The target is the Tox-REase-7 domain-containing protein of Skermanella stibiiresistens: MTVSLNKRFGDAFEAAALSAIRSVVKKTRSYSHALRRITYPDARTDTFLAEVKSGAEVTLTPQIAAQLSIAKEEGLLYYLVVNMQTQVAPEVLARISSHAPSGAEGVAKGMVVRFETSSGKFFRY

The starting antibody Fv, numbered sequentially along each chain: VH: QVQLKESGPGLVAPSQSLSITCTVSGFSLFFYTINWVRQPPGKGLEWLGMIFQLGDTSYNSALKSRLSISKDNSKSQVFLKMNSLHTDDTARYYCARLSRSPEPYWGQGTTLTVSS VL: DIQMTQSPASLSASVGETVTITCRASGNGKINVAWYQQKQGKSPQLLVYYASKLLDGVPSRFSGSGSGTQYSLKINSLQPEDFGSYYCQHQRYYRVTFGGGTKLEIK

Predicted structure:
């Protein structure tokens, strides 16, 4: 029985990225009141939500929109973690980099970061 | 595991500047805010400021004109600078990750004495 | 800046007594309040976060309570290892504020 190689590579990337962030709560059930939508961000701490994507391209999906909404409602930063080759659509970059949790406008913003599994290091997108 | 360690000059004359380095390990500065806290001898804890993941800063308003916090993510270092030192700046200076979930971590602190 | 008014500033108590330390926050809002213990010569150690959640490994004789602007730390059946300094802390994204501290001494 063959397990999808793409799923296994994506799961391995996510596990490595979350391990390198350290000390996160994984896959916490989260609810956007504004969008009336449940989502399970890949990582959560008391200050941020994070989503890990290993595909070739990231566009604005309902999951990312819901996670940004939840981050705003709950006063959290938002991180999108991608691999070294992933292309993030300009509208996603703009939404994330302009995101500020309530009460942090002008001092804290969301961020898109790259993760390199071979080095275990993060880089600015 | 998670560690923070402060390194500073120990003794500085009044009117001069303080520079302290916090070196972190076991976590990434891309994801965590680092705070600076001081404690004068026999006194309470006083928050000085913080630096966010993108390098934006927030400072204690009473000290803001004298403080500067910066960092180098690639070196896992956070820097505190304080100008125009007074003798009442004598304190133990801590860097700390003050998260709740995950739990906080503090450095051991480094003592600064401001004396002629 | 947000103020945390902590009382009392010092407290003497005997082993076995119950003590309560209070903090008043100048702003009402999110309940991101913590309590720290600091032994002489050591870094502060977290006891309670989110007002009432006890950190794993902290003895159950410690409890936190409160909401809005009023918060308390209670230590039941005080033990010799409990004396030291205690600080409340309120935290927001862009600000951290400590209370003035309470020095707990054995009577």
């Amino acid at each position: 029985m063959t397990v999808s190689l793409n799923k296994r590579f994506g799961d391995a990337f996510e596990a490595a990225a979350l391990s390198a962030i350290r000390s996160v709560v994984k896959k916490t059930r989260s609810y956007s009141h504004a969008l009336r939508r449940i989502t399970y961000p890949d990582a959560r701490t008391d200050t941020f939500l994070a989503e890990v994507k290993s595909g070739a391209e990231v566009t604005l999906t309902p999951q990312i929109a819901a996670q940004l909404s939840i981050a705003k409602e709950e006063g959290l930063l938002y991180y999108l973690v991608v691999n070294m080759q992933t292309q993030v659509a300009p509208e996603v970059l703009a939404r994330i980099s302009s995101h500020a949790p309530s009460g942090a406008e002008g001092v804290a913003k969301g961020m898109v970061v790259r993760f390199e599994t071979s080095s275990g290091k993060f880089f600015r997108y | 595991q998670v560690q923070l360690k402060e390194s500073g000059p120990g003794l500085v004359a009044p009117s001069q500047s303080l520079s302290i380095t916090c070196t972190v390990s076991g976590f990434s500065l891309f994801f965590y805010t680092i705070n600076w806290v001081r404690q004068p001898p026999g006194k309470g804890l006083e928050w000085l400021g913080m630096i966010f993941q993108l390098g934006d800063t927030s400072y204690n308003s009473a000290l803001k004109s004298r403080l500067s916090i910066s960092k180098d993510n690639s070196k896992s270092q956070v820097f505190l600078k304080m100008n125009s030192l007074h003798t009442d700046d004598t304190a133990r200076y801590y860097c700390a990750r003050l998260s709740r979930s995950p739990e906080p971590y503090w450095g051991q602190g480094t003592t600064l004495t401001v004396s002629s | 800046d947000i103020q945390m008014t902590q009382s009392p500033a010092s407290l003497s108590a005997s082993v076995g007594e119950t003590v309560t330390i209070t903090c008043r926050a100048s702003g009402n809002g999110k309940i991101n309040v913590a309590w720290y213990q600091q032994k002489q010569g050591k870094s502060p150690q977290l006891l309670v976060y989110y007002a009432s959640k006890l950190l794993d490994g902290v003895p159950s004789r410690f409890s936190g309570s409160g909401s809005g602007t009023q918060y308390s730390l209670k230590i039941n059946s005080l033990q010799p290892e409990d004396f030291g300094s205690y600080y409340c802390q309120h935290q927001r994204y862009y600000r951290v504020t400590f209370g003035g501290g309470t020095k707990l001494e054995i009577k």

All structures and binding effects here are computed predictions, plausible guesses rather than measurements.

Q: The first candidate has Y to R at heavy position 32 and Y to L at light position 94. Heavy Y32 rests on target F48 and hydrogen-bonds to the target backbone at I21 and R22; light Y94 grazes target G103. What happens?

A: Predicted binding is weaker, so the starting design remains the reference. Light L94 meets target T47, L77 and A104, but the antibody shifts. Heavy R32 lies near target R22, suggesting charge repulsion.

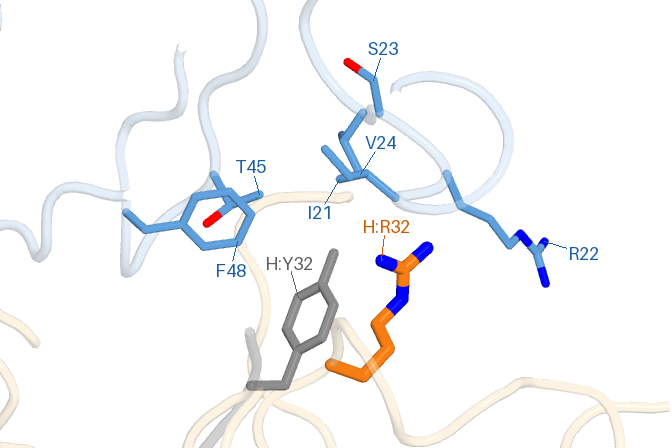
Y (gray) to R (orange) at heavy position 32, with target I21, R22 and F48 in blue. Only one of the repeated predictions is pictured each time, with dashes for its possible hydrogen bonds; the text counts only contacts that most of the models share.

Q: What about Y to F at heavy position 32, removing the hydrogen-bonding hydroxyl, plus R to T at light position 95, which has no stable contact?

A: The pair is predicted to be harmless but no help, and is set aside. Heavy F32 still lies against target F48, so the hydroxyl seems dispensable.

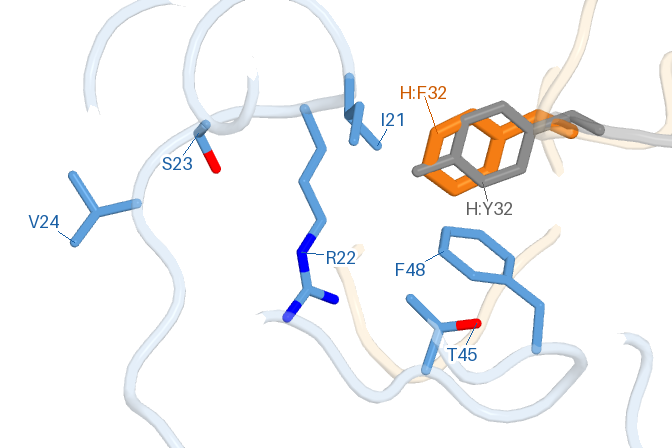
Y to F at heavy position 32, near target I21, R22 and F48.

Q: Heavy Q53 hydrogen-bonds to target Y79 and K109, and heavy S101 pairs backbones with target D46. How do Q to D at position 53 and S to N at position 101 fare?

A: Predicted binding is far weaker, with no reliable placement of the antibody. Burying a charge beside target Y79 could be costly, but either substitution may be responsible.

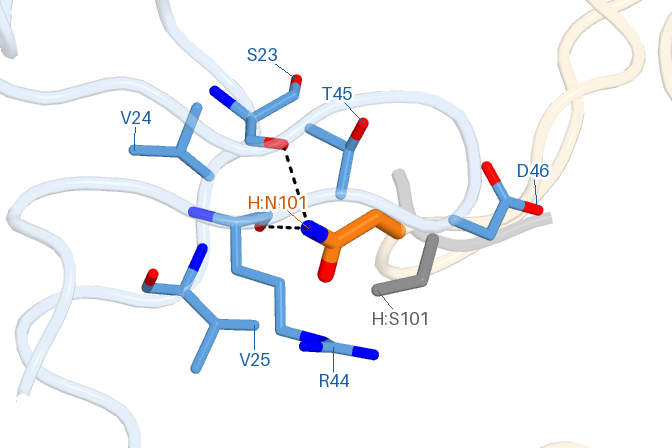
S to N at heavy position 101, near target T45 and D46.

Q: Heavy Y32 leans on target F48, and heavy S99 brushes target D46. What follows from Y to P at position 32 and S to T at position 99?

A: This is computed to be unfavorable. Heavy T99 reaches target D46, but P32 makes no lasting contact, and heavy F30 and S101 lose backbone hydrogen bonds. Proline may distort its loop.

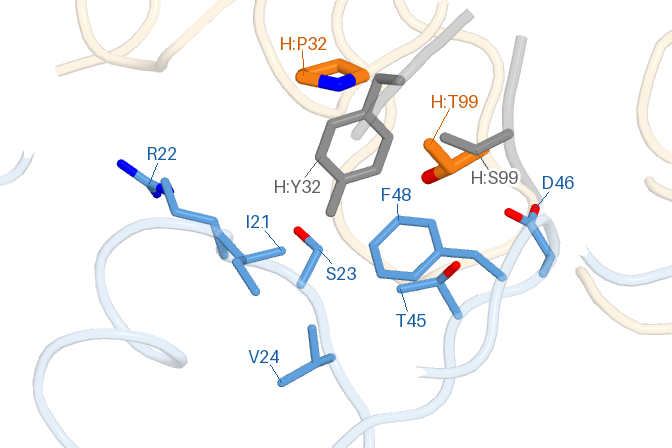
Y to P at heavy position 32 and S to T at 99, near target D46 and F48.

Q: Heavy F31 nestles among target I21, F48, Y79, V81 and F122; the backbone of heavy R100 bonds to target D46. What do F to V at position 31 and R to K at position 100 do?

A: They are predicted to weaken binding greatly, leaving the bound arrangement uncertain. Valine probably cannot fill the ring's hydrophobic site.

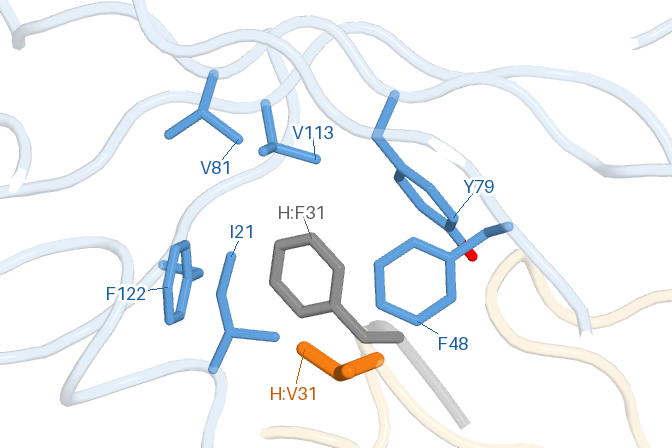
F to V at heavy position 31, overlaid on the reference pose, with target I21, F48 and Y79.

Q: Next come P to N at heavy position 104, which lacks stable contacts, and Y to K at light position 93, which touches target T47, G75, L76, P101 and A104. Stronger or weaker?

A: Predicted binding is stronger, and this candidate becomes the reference. Light K93 only skims target G75 and E105, and heavy Q53 gains a hydrogen bond to target T47. Other contacts disappear, so the interface offers no clear explanation.

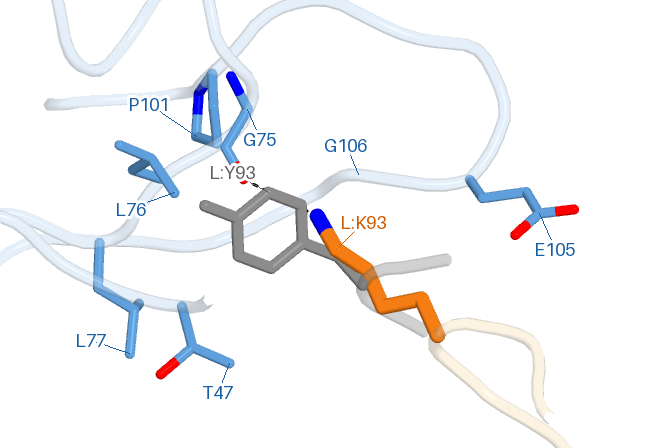
Y to K at light position 93, near target G75 and E105.

Q: Heavy F31 occupies its hydrophobic site, and heavy L54 touches target K109 and M111. What of F to I at position 31 with L to H at position 54?

A: The pair is predicted to be very harmful, and no trustworthy complex emerges. Isoleucine, like valine, may be a poor stand-in for a flat ring, though histidine could also contribute.

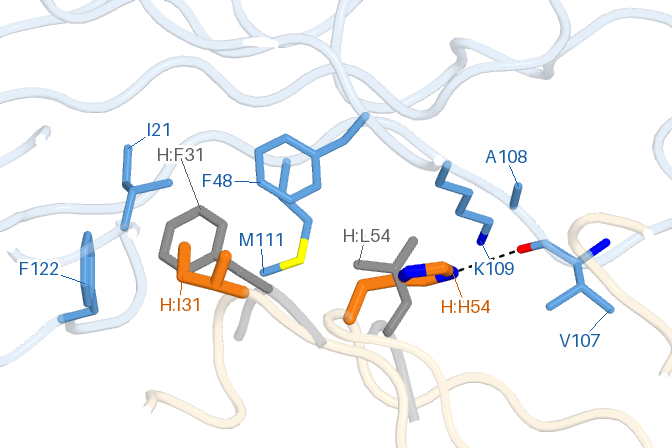
F to I at heavy position 31 and L to H at 54, near target F48, K109 and M111.

Q: Y to F at heavy position 32 returns, with F to L at heavy position 52. The tyrosine bonds to the target backbone at I21 and R22, while F52 now lacks a stable contact. What results?

A: The pair is predicted to strengthen binding and joins the reference. Heavy F32 settles against target I21 and F48, heavy F27 meets target R22, and heavy D56 forms a salt bridge with target K109. Heavy L52 has no lasting contact. Since F32 brought no gain earlier, the benefit may depend on L52 or the changed background.

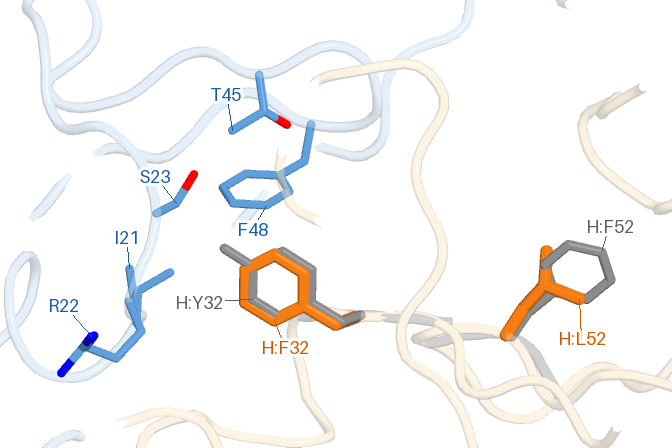
Y to F at heavy position 32 and F to L at 52, with target I21 and F48.

Q: Heavy F30 covers target M111, V113 and F122 through R124; heavy L54 contacts target L77, S98 and K109 through M111. How about F to I at position 30 and L to T at position 54?

A: Predicted binding is weaker. Heavy I30 keeps its backbone bond to target Y79 but loses M111, V113 and R124, while heavy T54 hardly reaches the target. Both replacements are probably too short.

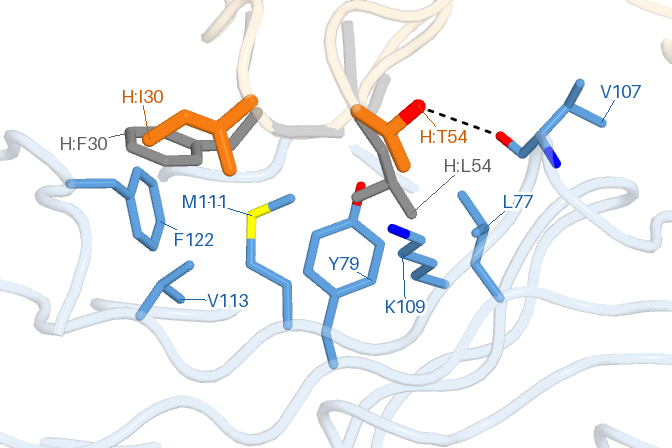
F to I at heavy position 30 and L to T at 54, near target L77, M111 and F122.

Q: Heavy F32 touches target I21 and F48, and heavy D56 pairs with target K109. What comes of F to Y at position 32 and D to G at position 56?

A: The result is computed to be highly unfavorable. Heavy Y32 regains a bond to target I21, but the salt bridge vanishes and heavy L54 loses packing. Tyrosine served earlier, making the missing aspartate the likelier cause.

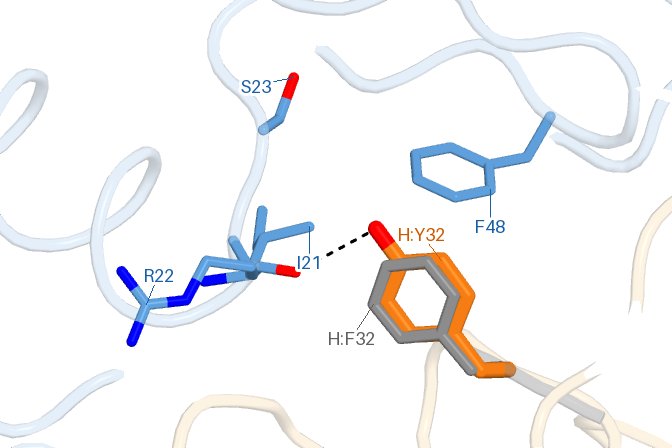
F to Y at heavy position 32, near target I21 and F48.

Q: Heavy G26 grazes target R22, and heavy L54 sits between target L77 and M111. How do G to K at position 26 and L to F at position 54 compare?

A: Predicted binding is much weaker. Heavy F54 retains most of leucine's contacts, but K26 finds no partner and the D56 salt bridge breaks. Target R22 may repel the lysine, and the larger ring may displace its loop.

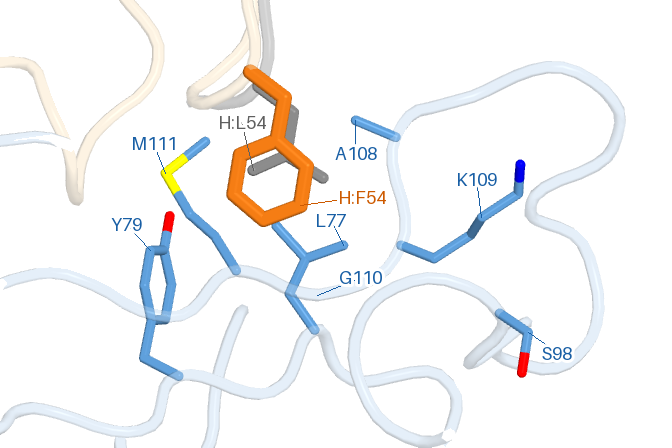
L to F at heavy position 54, near target L77, Y79 and K109.

Q: Heavy S28 touches target F122, which also lines the site around heavy F31. What about S to H at position 28 and F to Y at position 31?

A: These substitutions are predicted to weaken binding sharply, with no dependable pose. A hydroxyl may be unwelcome in that hydrophobic site, although histidine's effect cannot be separated.

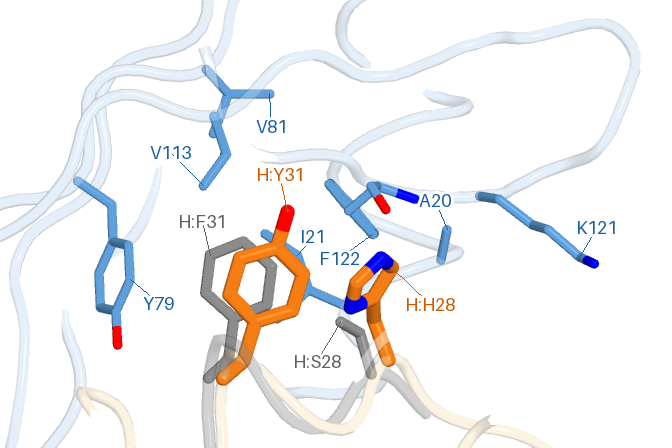
S to H at heavy position 28 and F to Y at 31, overlaid on the reference pose, with target I21, V81 and F122.

Q: Consider G to S at heavy position 26, beside target R22, and L to R at heavy position 54, against target L77, K109 and M111. Which way does this go?

A: It is predicted to be very harmful. Heavy S26 still only brushes target R22. Heavy R54 loses target L77 and brings positive charge close to K109, a likely source of repulsion.

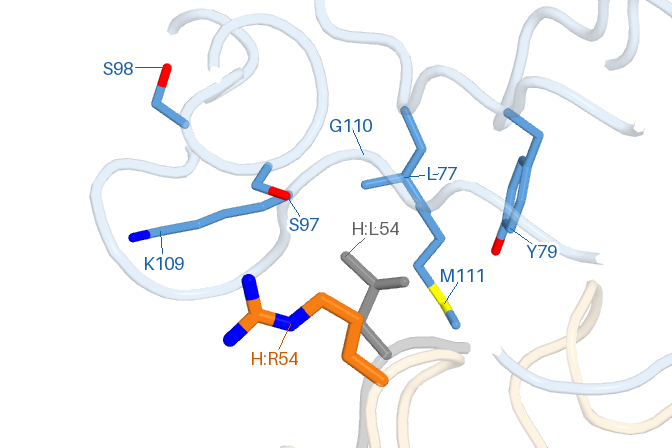
L to R at heavy position 54, near target L77, K109 and M111.

Q: Heavy F30 and L54 both press against target M111 and nearby residues. What happens with F to T at position 30 and L to S at position 54?

A: Predicted binding is far weaker, and the antibody has no convincing placement. Small polar side chains presumably give up too much hydrophobic packing.

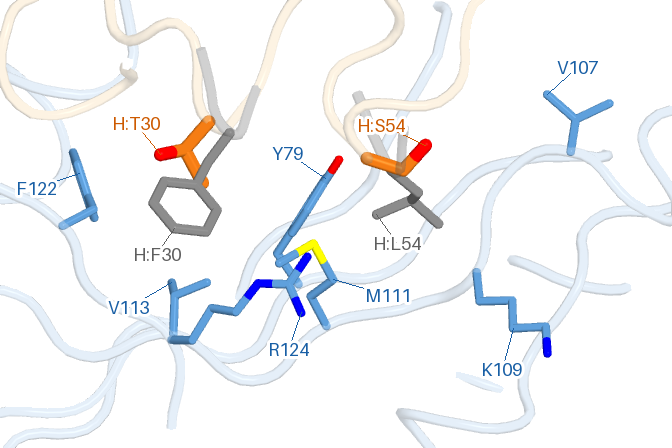
F to T at heavy position 30 and L to S at 54, near target Y79, M111 and F122.

Q: Heavy G26 skims target R22, and heavy F30 spans target M111, V113 and F122 through R124. What do G to E at position 26 and F to M at position 30 bring?

A: They are computed to be favorable and enter the reference. Heavy E26 makes a salt bridge and a backbone hydrogen bond with target R22. Heavy M30 keeps target Y79, M111, F122 and F123, while heavy R100 and E103 gain hydrogen bonds to target D46 and S23, respectively. Charge pairing plausibly helps while flexible methionine preserves packing, but neither substitution is tested alone.

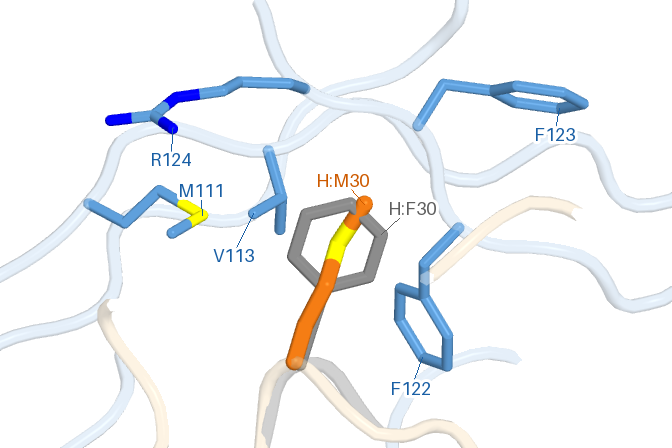
F to M at heavy position 30, near target M111, F122 and F123.

This candidate is the best overall, with predicted binding far stronger than at the start. It carries heavy E26, M30, F32, L52 and N104, plus light K93: VH: QVQLKESGPGLVAPSQSLSITCTVSEFSLMFFTINWVRQPPGKGLEWLGMILQLGDTSYNSALKSRLSISKDNSKSQVFLKMNSLHTDDTARYYCARLSRSPENYWGQGTTLTVSS VL: DIQMTQSPASLSASVGETVTITCRASGNGKINVAWYQQKQGKSPQLLVYYASKLLDGVPSRFSGSGSGTQYSLKINSLQPEDFGSYYCQHQRKYRVTFGGGTKLEIK

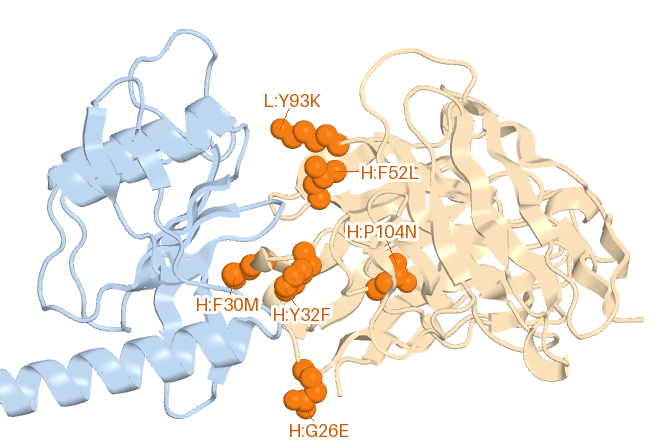
The final complex, with the target pale blue, the antibody pale orange and the substituted side chains as orange spheres.

The predictions favor a hydrophobic center, supplied by the first two heavy-chain loops and laid against the target's strands and I21. On the heavy chain, that means phenylalanine at 31, an aromatic ring at 32, methionine or phenylalanine at 30, and leucine at 54. Around it they favor complementary polar partners: heavy E26 with target R22, heavy D56 with target K109, heavy R100 with target D46, and hydrogen bonds from heavy Q53 and E103.

Because substitutions come in pairs, individual preferences remain inferences. Still, the predictions argue against positive charges facing target R22 or K109, and, on the heavy chain, against short side chains at 30 and 54, proline at 32, losing D56, or replacing F31 or L54 even with close chemical relatives.